Designing a nanobody against an XRE family transcriptional regulator

The target, an XRE family transcriptional regulator from Eubacteriales: MPIRYKVNIIAALKEAGYSTYKLRKEKLLGEATLQKFRNEELVSWDNIATVCQLLCCQPGDLMEYIPEQPHPQEGV

The starting nanobody, numbered sequentially rather than by an antibody scheme: QVQLVESGGGLAKPGGSLRLSCVATGTEGGINRMGWYRQAPGKDRELVAEIFVAGLADYADSVKGRFTISRDDAKNAVYLQMSDLKSEDTAVYYCNIYIIRIVGGEIEKSDYWGQGTRVTVSS

Here is the predicted structure of the unmutated complex.
Amino acid sequence: MPIRYKVNIIAALKEAGYSTYKLRKEKLLGEATLQKFRNEELVSWDNIATVCQLLCCQPGDLMEYIPEQPHPQEGV
Amino acid sequence: QVQLVESGGGLAKPGGSLRLSCVATGTEGGINRMGWYRQAPGKDRELVAEIFVAGLADYADSVKGRFTISRDDAKNAVYLQMSDLKSEDTAVYYCNIYIIRIVGGEIEKSDYWGQGTRVTVSS
Repeated sequence: MPIRYKVNIIAALKEAGYSTYKLRKEKLLGEATLQKFRNEELVSWDNIATVCQLLCCQPGDLMEYIPEQPHPQEGV
Repeated sequence: QVQLVESGGGLAKPGGSLRLSCVATGTEGGINRMGWYRQAPGKDRELVAEIFVAGLADYADSVKGRFTISRDDAKNAVYLQMSDLKSEDTAVYYCNIYIIRIVGGEIEKSDYWGQGTRVTVSS
């Protein structure tokens, strides 16, 4: 996927004071979404918006577009 | 330069009320956590209440049901409504803000403190 995370989302949330327990207890992010962040998988835009609110940031702080290389070289 | 300006402290009688205010200036962007700590003579500084950008609040057990924290993000302000005051609430109250930023994929942390405002509860 040419869209990837720039930061460990779970780590950033913890630094902001949001343990995974607190996130689930307060129904801010569900376990399925937290697992996707752990696996660096994409989540819904609603989930991205929630993370942006909690971290006081923009989506561009969380993710970036990496253009596909036209001719990757394989060593052999 | 980040500055925190506290107000609203003073003298109260038992059962009375005070409202503490703190306004942060010089910040860029949102403030992740805002809160109030207190320190009585001869005691360690303790958390009284804190409030996250999403409005979730945590309180010390000793103040639950009596104190209410709130924030106004348009003013970068945090408030502590103190009701049913008791002599054990006598302390210097400190405003605190905690800011994180993501810069180039790195997590940067900043922690700022006010100078404190004295609350005295006595008959």

All structures and binding effects here are predicted by computer, not measured in a laboratory.

The first variant is A54V/Y98H. In the starting binder, our initial reference, Ala54 in CDR2 grazes target Tyr18, Gln53 and Leu54, while Tyr98 in CDR3 hydrogen-bonds to target Glu15's backbone. Is the variant predicted to bind more tightly or more loosely?

Result: More tightly, and it becomes the reference. Val54 packs against target Gln53 and Leu54, His98 makes no steady contact, and binder Phe52 now reaches target Lys22. Better hydrophobic packing may outweigh the lost hydrogen bond, though neither swap is isolated.

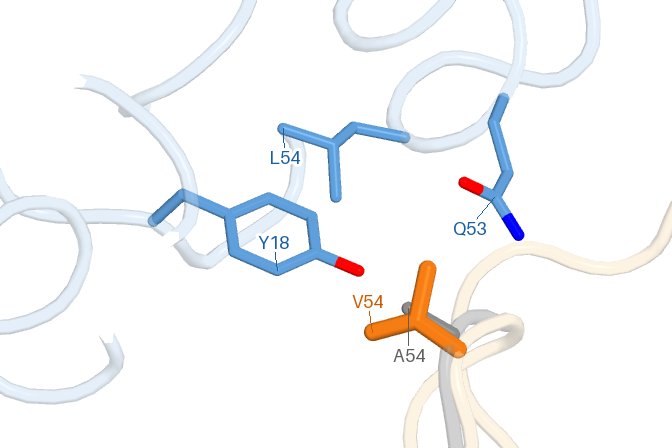
A54V beside target Tyr18, Gln53 and Leu54, with the old side chain gray, the new one orange and target residues blue. Dashes in these pictures mark polar contacts in a single prediction; some don't hold up in repeat predictions, and the text doesn't count them.

In A57T/I100V, Ala57 in CDR2 has no steady target contact, and Ile100 in CDR3 rests on target Glu15 and Ala16. Do these swaps leave predicted affinity intact?

Result: Yes, it is about the same, and the reference stays. Thr57 makes no steady contact either. Val100 keeps both partners, suggesting that isoleucine's extra carbon adds little.

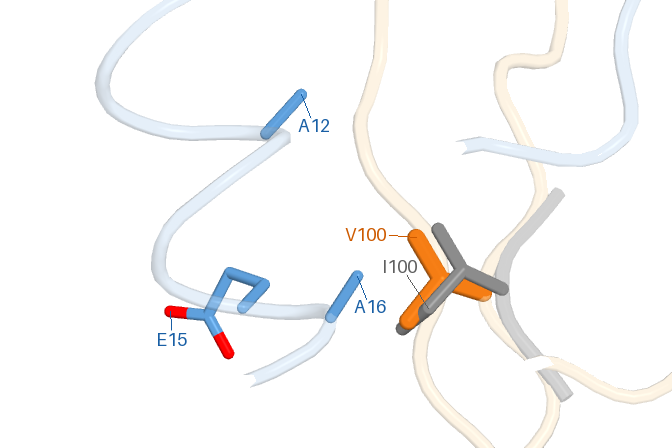
I100V beside target Ala12, Glu15 and Ala16.

G30S/R33I alters CDR1, where Gly30 brushes target Cys56 and Arg33 lies against target Ala16 and Gly17. Is it predicted to improve on the reference?

Result: No, it is a step backward. Ser30 packs on target Cys56, but Ile33 only skims Ala16 and Gly17. Binder Phe52 and Val53 lose target Lys22 and Leu54, respectively, so CDR2 may sit less snugly.

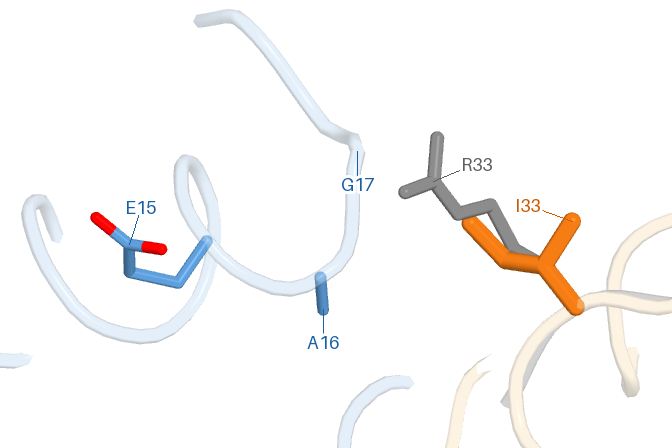
R33I beside target Glu15, Ala16 and Gly17.

G30R/R33N/I100A replaces the same two CDR1 residues, plus Ile100 on target Glu15 and Ala16. Going by the predictions, should it be avoided?

Result: Yes, predicted binding drops sharply. Arg30 meets target Cys56, while Asn33 and binder His98 hydrogen-bond to the backbone of target Ala16 and Glu15, respectively. Ala100 retains only Ala16. Alanine may be too small here, or the loop may need its flexible glycine.

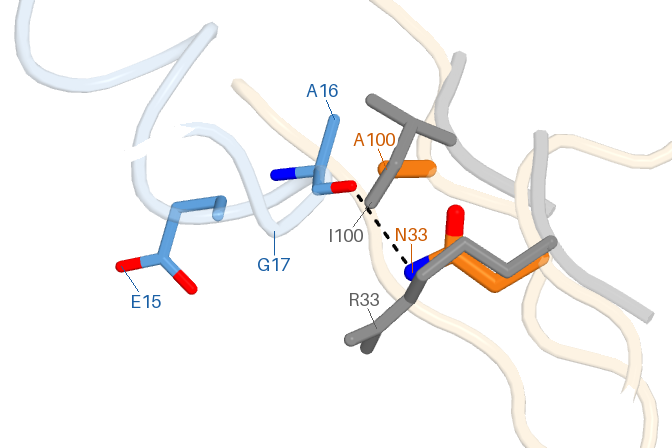
R33N/I100A beside target Glu15, Ala16 and Gly17.

G30Y/D58Q changes Gly30, near target Cys56, and Asp58 in CDR2, which forms a salt bridge with target Lys22. Does predicted binding survive intact?

Result: No, it weakens greatly. Tyr30 packs on target Cys56. Gln58 touches and hydrogen-bonds to target Lys22, which binder Phe52 no longer reaches. A neutral amide may be a poor substitute for the charge pair, although losing the glycine could also matter.

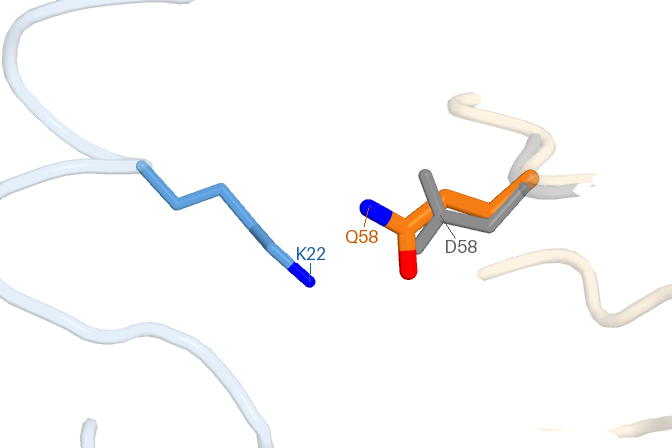
D58Q beside target Lys22.

In I31L/F52Y/G105N, Ile31 in CDR1 grazes target Cys56, Phe52 covers target Gly17, Tyr18 and Lys22, and Gly105 in CDR3 brushes target Lys6 and Val7. Is the variant a tighter or a looser binder in the model?

Result: Looser. All three positions keep their partners, and Asn105 adds a faint touch on target Glu64. The contacts do not explain the decline.

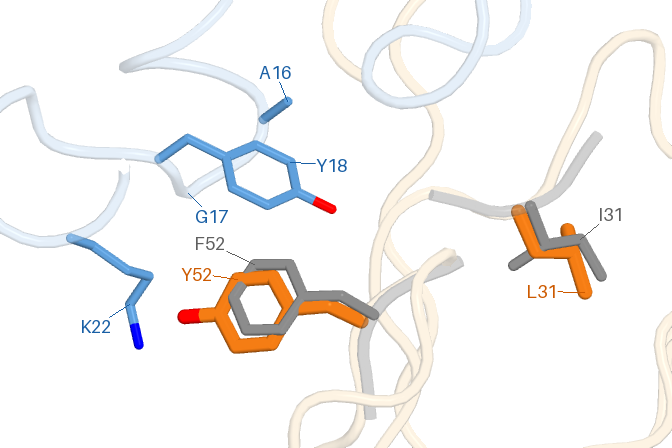
F52Y/I31L beside target Ala16, Gly17, Tyr18 and Lys22.

R33I/I100V/K109P changes Arg33, on target Ala16 and Gly17, and Ile100, on target Glu15 and Ala16. It also replaces Lys109 in CDR3, which packs and forms a salt bridge with that glutamate. Does it leave predicted affinity unchanged?

Result: No, predicted affinity increases, and this becomes the reference. Val100 keeps its contacts, Ile33 and Pro109 touch the target only lightly, and binder His98 gains a hydrogen bond to target Glu15's backbone. Proline may steady CDR3 in a useful shape, but no variant tests it alone.

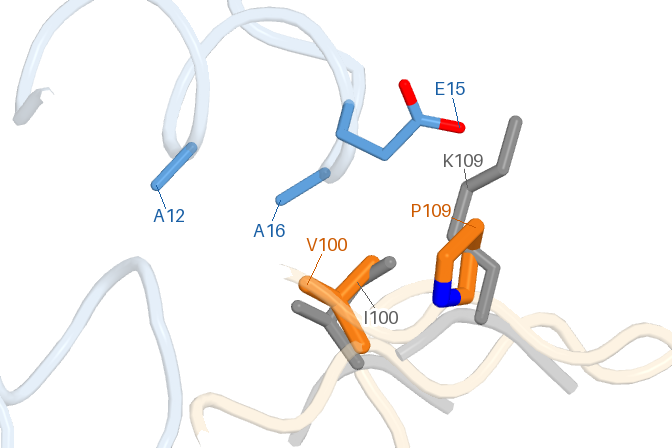
I100V/K109P beside target Ala12, Glu15 and Ala16.

In V53Y/V100I/I107Q, Val53 in CDR2 sits on target Leu54 and Cys56, Val100 on target Glu15 and Ala16, and Ile107 in CDR3 across target Val7, Ala11, Ala12 and Glu15. Is this predicted to be an improvement?

Result: No, it is a long step backward, with no reliable binding pose. Isoleucine served at 100 earlier, so suspicion falls on tyrosine's bulk or on polar glutamine facing a largely nonpolar patch.

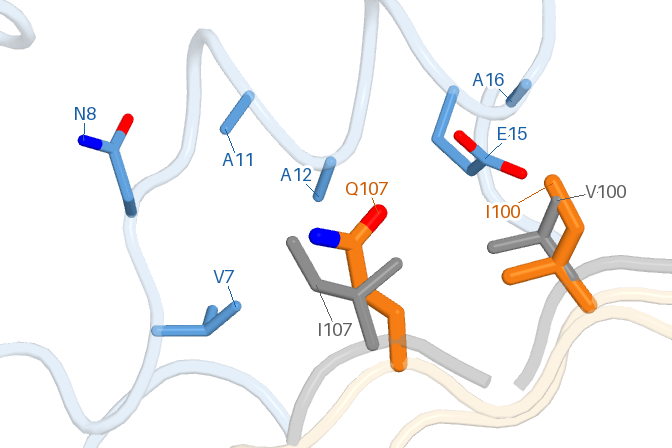
I107Q/V100I beside target Val7, Asn8, Ala11, Ala12, Glu15 and Ala16.

I31L/V100A/G105R changes Val100, on target Glu15 and Ala16, and two residues at the fringe: Ile31 near target Cys56 and Gly105 near target Lys6 and Val7. Do the predictions advise against it?

Result: Yes, predicted binding falls steeply. Leu31 and Ala100 keep the same partners, Arg105 forms a salt bridge with target Glu64, and binder Asn32 hydrogen-bonds to target Leu54's backbone. The contacts offer no clear cause, though alanine may fill its space poorly.

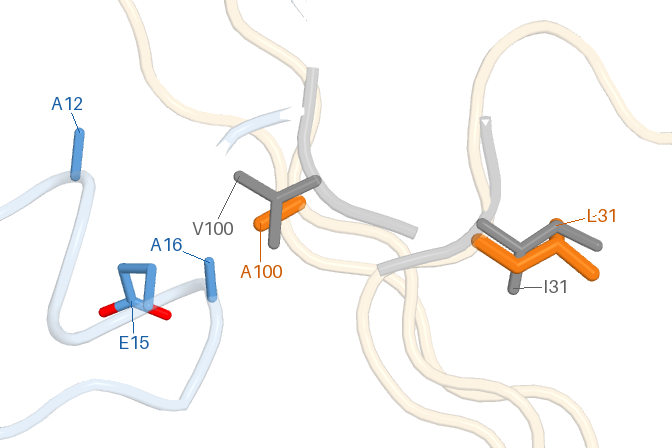
V100A/I31L beside target Ala12, Glu15 and Ala16.

V54N/V100I replaces Val54, which leans on target Gln53 and Leu54, and Val100, on target Glu15 and Ala16. Does modelled binding come through intact?

Result: No, it weakens. Asn54 hydrogen-bonds to target Tyr18 and packs on Tyr18 and Leu54. Binder Val53 loses target Leu54, and other backbone hydrogen bonds appear. Ile100 keeps its partners and looked equivalent to valine before, so trading nonpolar packing for polar contacts at 54 is the likelier cost.

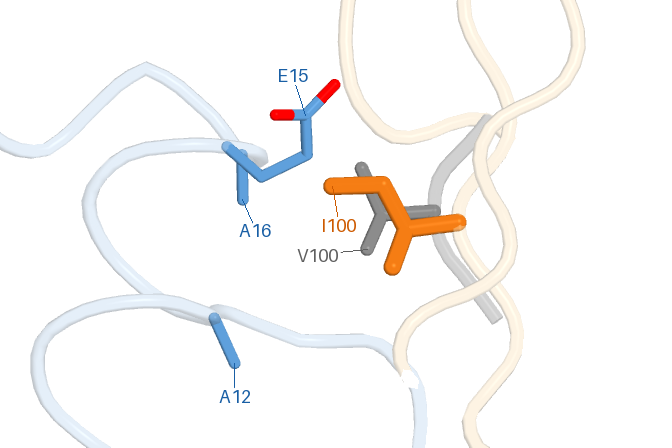
V100I beside target Ala12, Glu15 and Ala16.

In N32L/F52H/P109K, Asn32 in CDR1 skims target Ala16, Leu54, Leu55 and Cys56, Phe52 covers target Gly17, Tyr18 and Lys22, and Pro109 grazes target Glu15. Is predicted binding tighter or looser than the reference's?

Result: Much looser. Leu32 packs on target Ala16 and Tyr18, His52 keeps Tyr18 and hydrogen-bonds to Lys22, and Lys109 engages Glu15 without a salt bridge. Binder His98 and Val100 both lose target Glu15, and binder Val53 loses target Leu54, suggesting that the nanobody shifts.

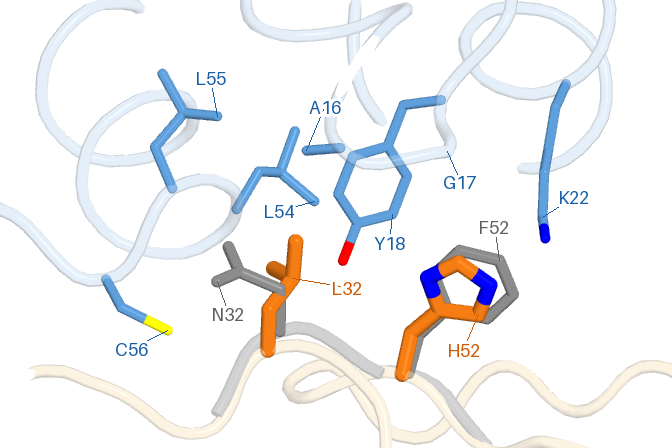
F52H/N32L beside target Ala16, Gly17, Tyr18, Lys22, Leu54, Leu55 and Cys56.

V54A/I107L changes Val54, on target Gln53 and Leu54, and Ile107, on target Val7, Ala11, Ala12 and Glu15. Is predicted affinity preserved?

Result: No, it drops. Ala54 gives up its packing for a backbone hydrogen bond to target Tyr18, and Leu107 loses target Glu15. Both swaps reduce packing, so either could be responsible.

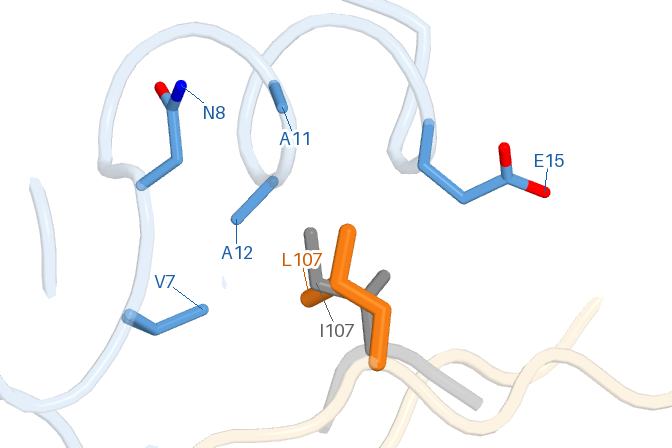
I107L beside target Val7, Asn8, Ala11, Ala12 and Glu15.

F52Q/D58A/P109N replaces Phe52 on target Gly17, Tyr18 and Lys22, Asp58 paired with that lysine, and Pro109 near target Glu15. Does the model rate it above the reference?

Result: No, below. Gln52 packs on target Tyr18 and hydrogen-bonds to Lys22 and Gly17's backbone, Asn109 hydrogen-bonds to target Glu15, and Ala58 has no steady contact. These bonds, which compete with water, apparently cannot replace the ring, salt bridge and proline together.

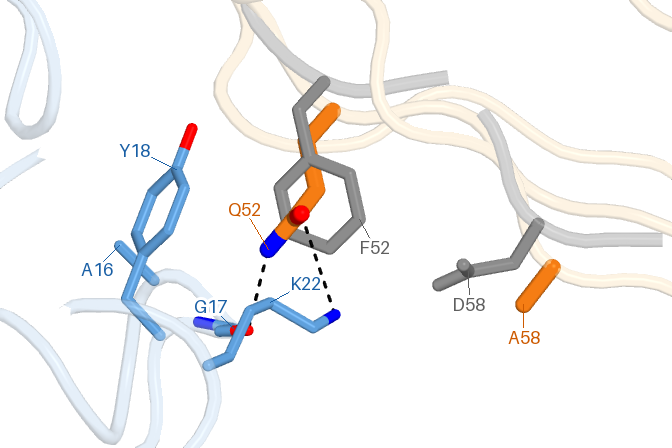
F52Q/D58A beside target Ala16, Gly17, Tyr18 and Lys22.

In I31W/V100R, Ile31 lightly touches target Cys56, and Val100 rests on target Glu15 and Ala16. Should this pair be avoided, according to the model?

Result: Yes, predicted binding is far poorer, and no dependable pose emerges. Arginine could in principle pair with target Glu15, but either large side chain may simply lack room.

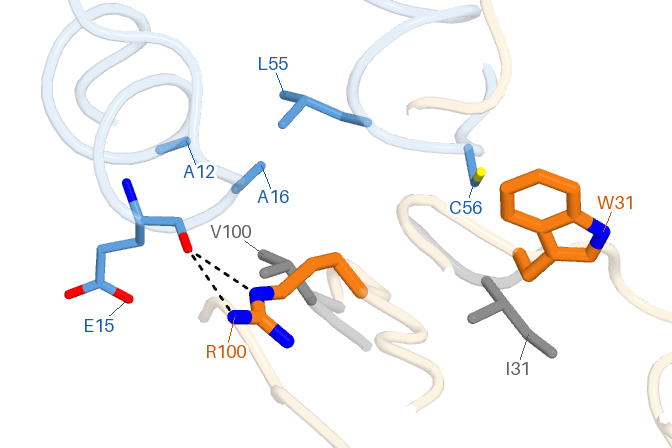
V100R/I31W beside target Ala12, Glu15, Ala16, Leu55 and Cys56.

L56I/I107Y changes Leu56 in CDR2, against target Glu26, and Ile107, across target Val7, Ala11, Ala12 and Glu15. Is binding expected to survive intact?

Result: No, it weakens. Ile56 keeps target Glu26 and binder Asn32 gains a hydrogen bond to target Leu54's backbone, but Tyr107 loses target Val7. A flat ring may fit this patch less well than isoleucine.

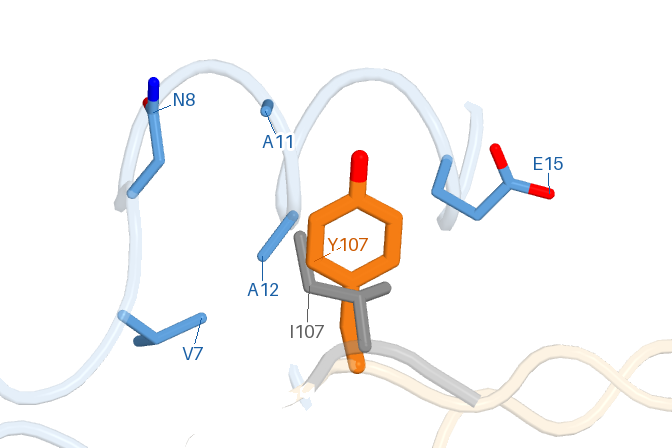
I107Y beside target Val7, Asn8, Ala11, Ala12 and Glu15.

In N32L/V53F/H98T, Asn32 skims target Ala16 and Leu54 through Cys56, Val53 sits on target Leu54 and Cys56, and His98 hydrogen-bonds to target Glu15's backbone. Is the variant predicted to bind more tightly or more loosely?

Result: Far more loosely, without a trustworthy pose. This also happened with tyrosine at 53, hinting that rings crowd the site, though the other swaps may contribute.

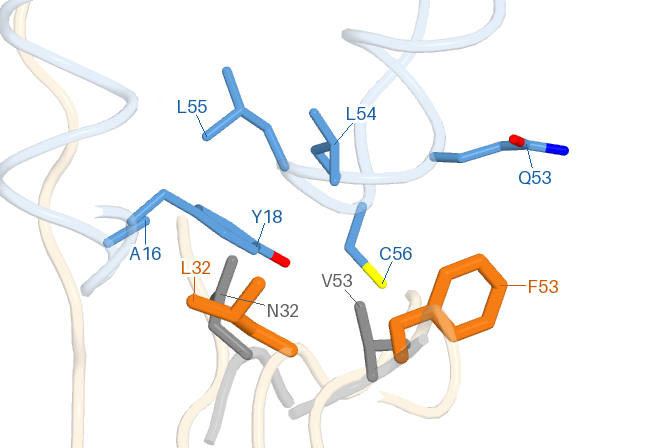
N32L/V53F beside target Ala16, Tyr18, Gln53, Leu54, Leu55 and Cys56.

G30Y/I102H replaces Gly30, near target Cys56, and Ile102 in CDR3, which lies against target Val7 and Asp61. Does it leave computed affinity intact?

Result: No, it drops sharply. Tyr30 packs on target Cys56, His102 keeps target Asp61 but exchanges Val7 for Leu55, and binder Val53 loses target Leu54. Disturbed hydrophobic packing, a strained CDR1, or both could account for it.

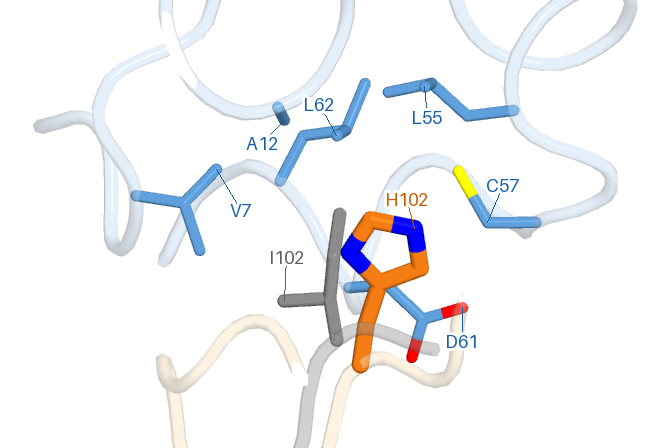
I102H beside target Val7, Ala12, Leu55, Cys57, Asp61 and Leu62.

F52L/L56Y/I102K changes Phe52 on target Gly17, Tyr18 and Lys22, Leu56 on target Glu26, and Ile102 on target Val7 and Asp61. Is it a predicted improvement on the reference?

Result: No, it is a large step backward. Leu52 loses target Lys22, which Tyr56 picks up. Lys102 keeps target Val7 but loses Asp61 despite their opposite charges, and binder Ile107 slips off target Val7. A charge may be unwelcome beside this nonpolar patch.

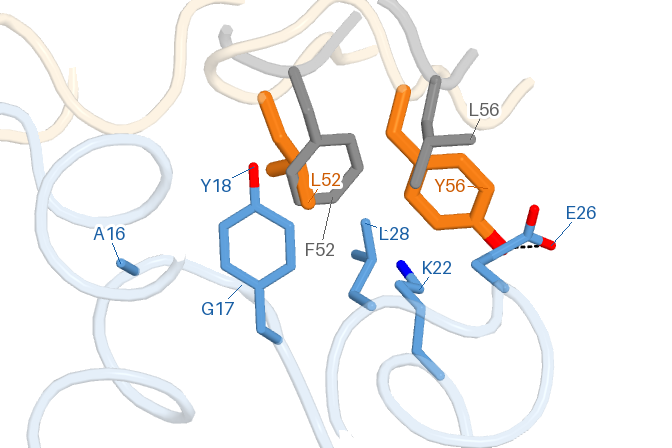
F52L/L56Y beside target Ala16, Gly17, Tyr18, Lys22, Glu26 and Leu28.

The best design overall carries R33I/A54V/Y98H/I100V/K109P. It is predicted to bind far better than the start, with a confidently modelled interface.

Its sequence: QVQLVESGGGLAKPGGSLRLSCVATGTEGGINIMGWYRQAPGKDRELVAEIFVVGLADYADSVKGRFTISRDDAKNAVYLQMSDLKSEDTAVYYCNIHIVRIVGGEIEPSDYWGQGTRVTVSS

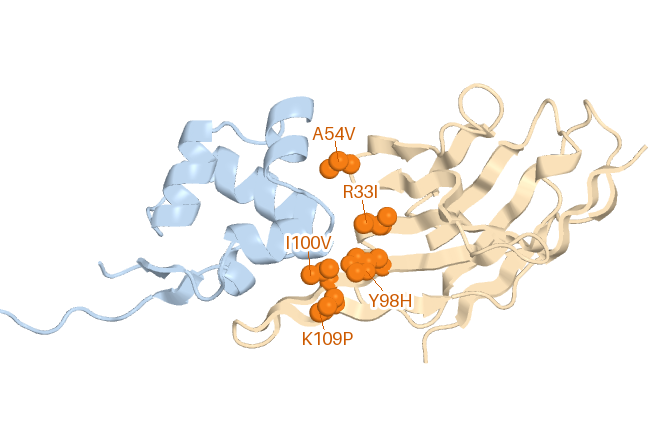
The whole final complex, with the target pale blue, the binder pale orange and side chains that differ from the start as orange spheres.

Since swaps always come in groups, preferences at single positions are inferences. In CDR3, the predictions favor branched hydrophobic side chains: valine or isoleucine at 100 against helical target residues Glu15 and Ala16, isoleucine at 102 against target Val7 and Asp61, and isoleucine at 107 across target Val7, Ala11, Ala12 and Glu15. His98 hydrogen-bonds to the target backbone, and Pro109 is favored despite making little contact.

In CDR2, they favor phenylalanine at 52 over target Gly17, Tyr18 and Lys22, compact valines at 53 and 54 around target Leu54, leucine at 56 against target Glu26, and aspartate at 58 to pair with target Lys22.

The predictions argue against replacing binder Gly30, putting rings at 53, using alanine or arginine at 100, or placing polar side chains at 54, 102 and 107. Extra hydrogen bonds and salt bridges often appear in variants predicted to bind more weakly, so this target seems to reward close, mostly nonpolar fit above added polar contacts.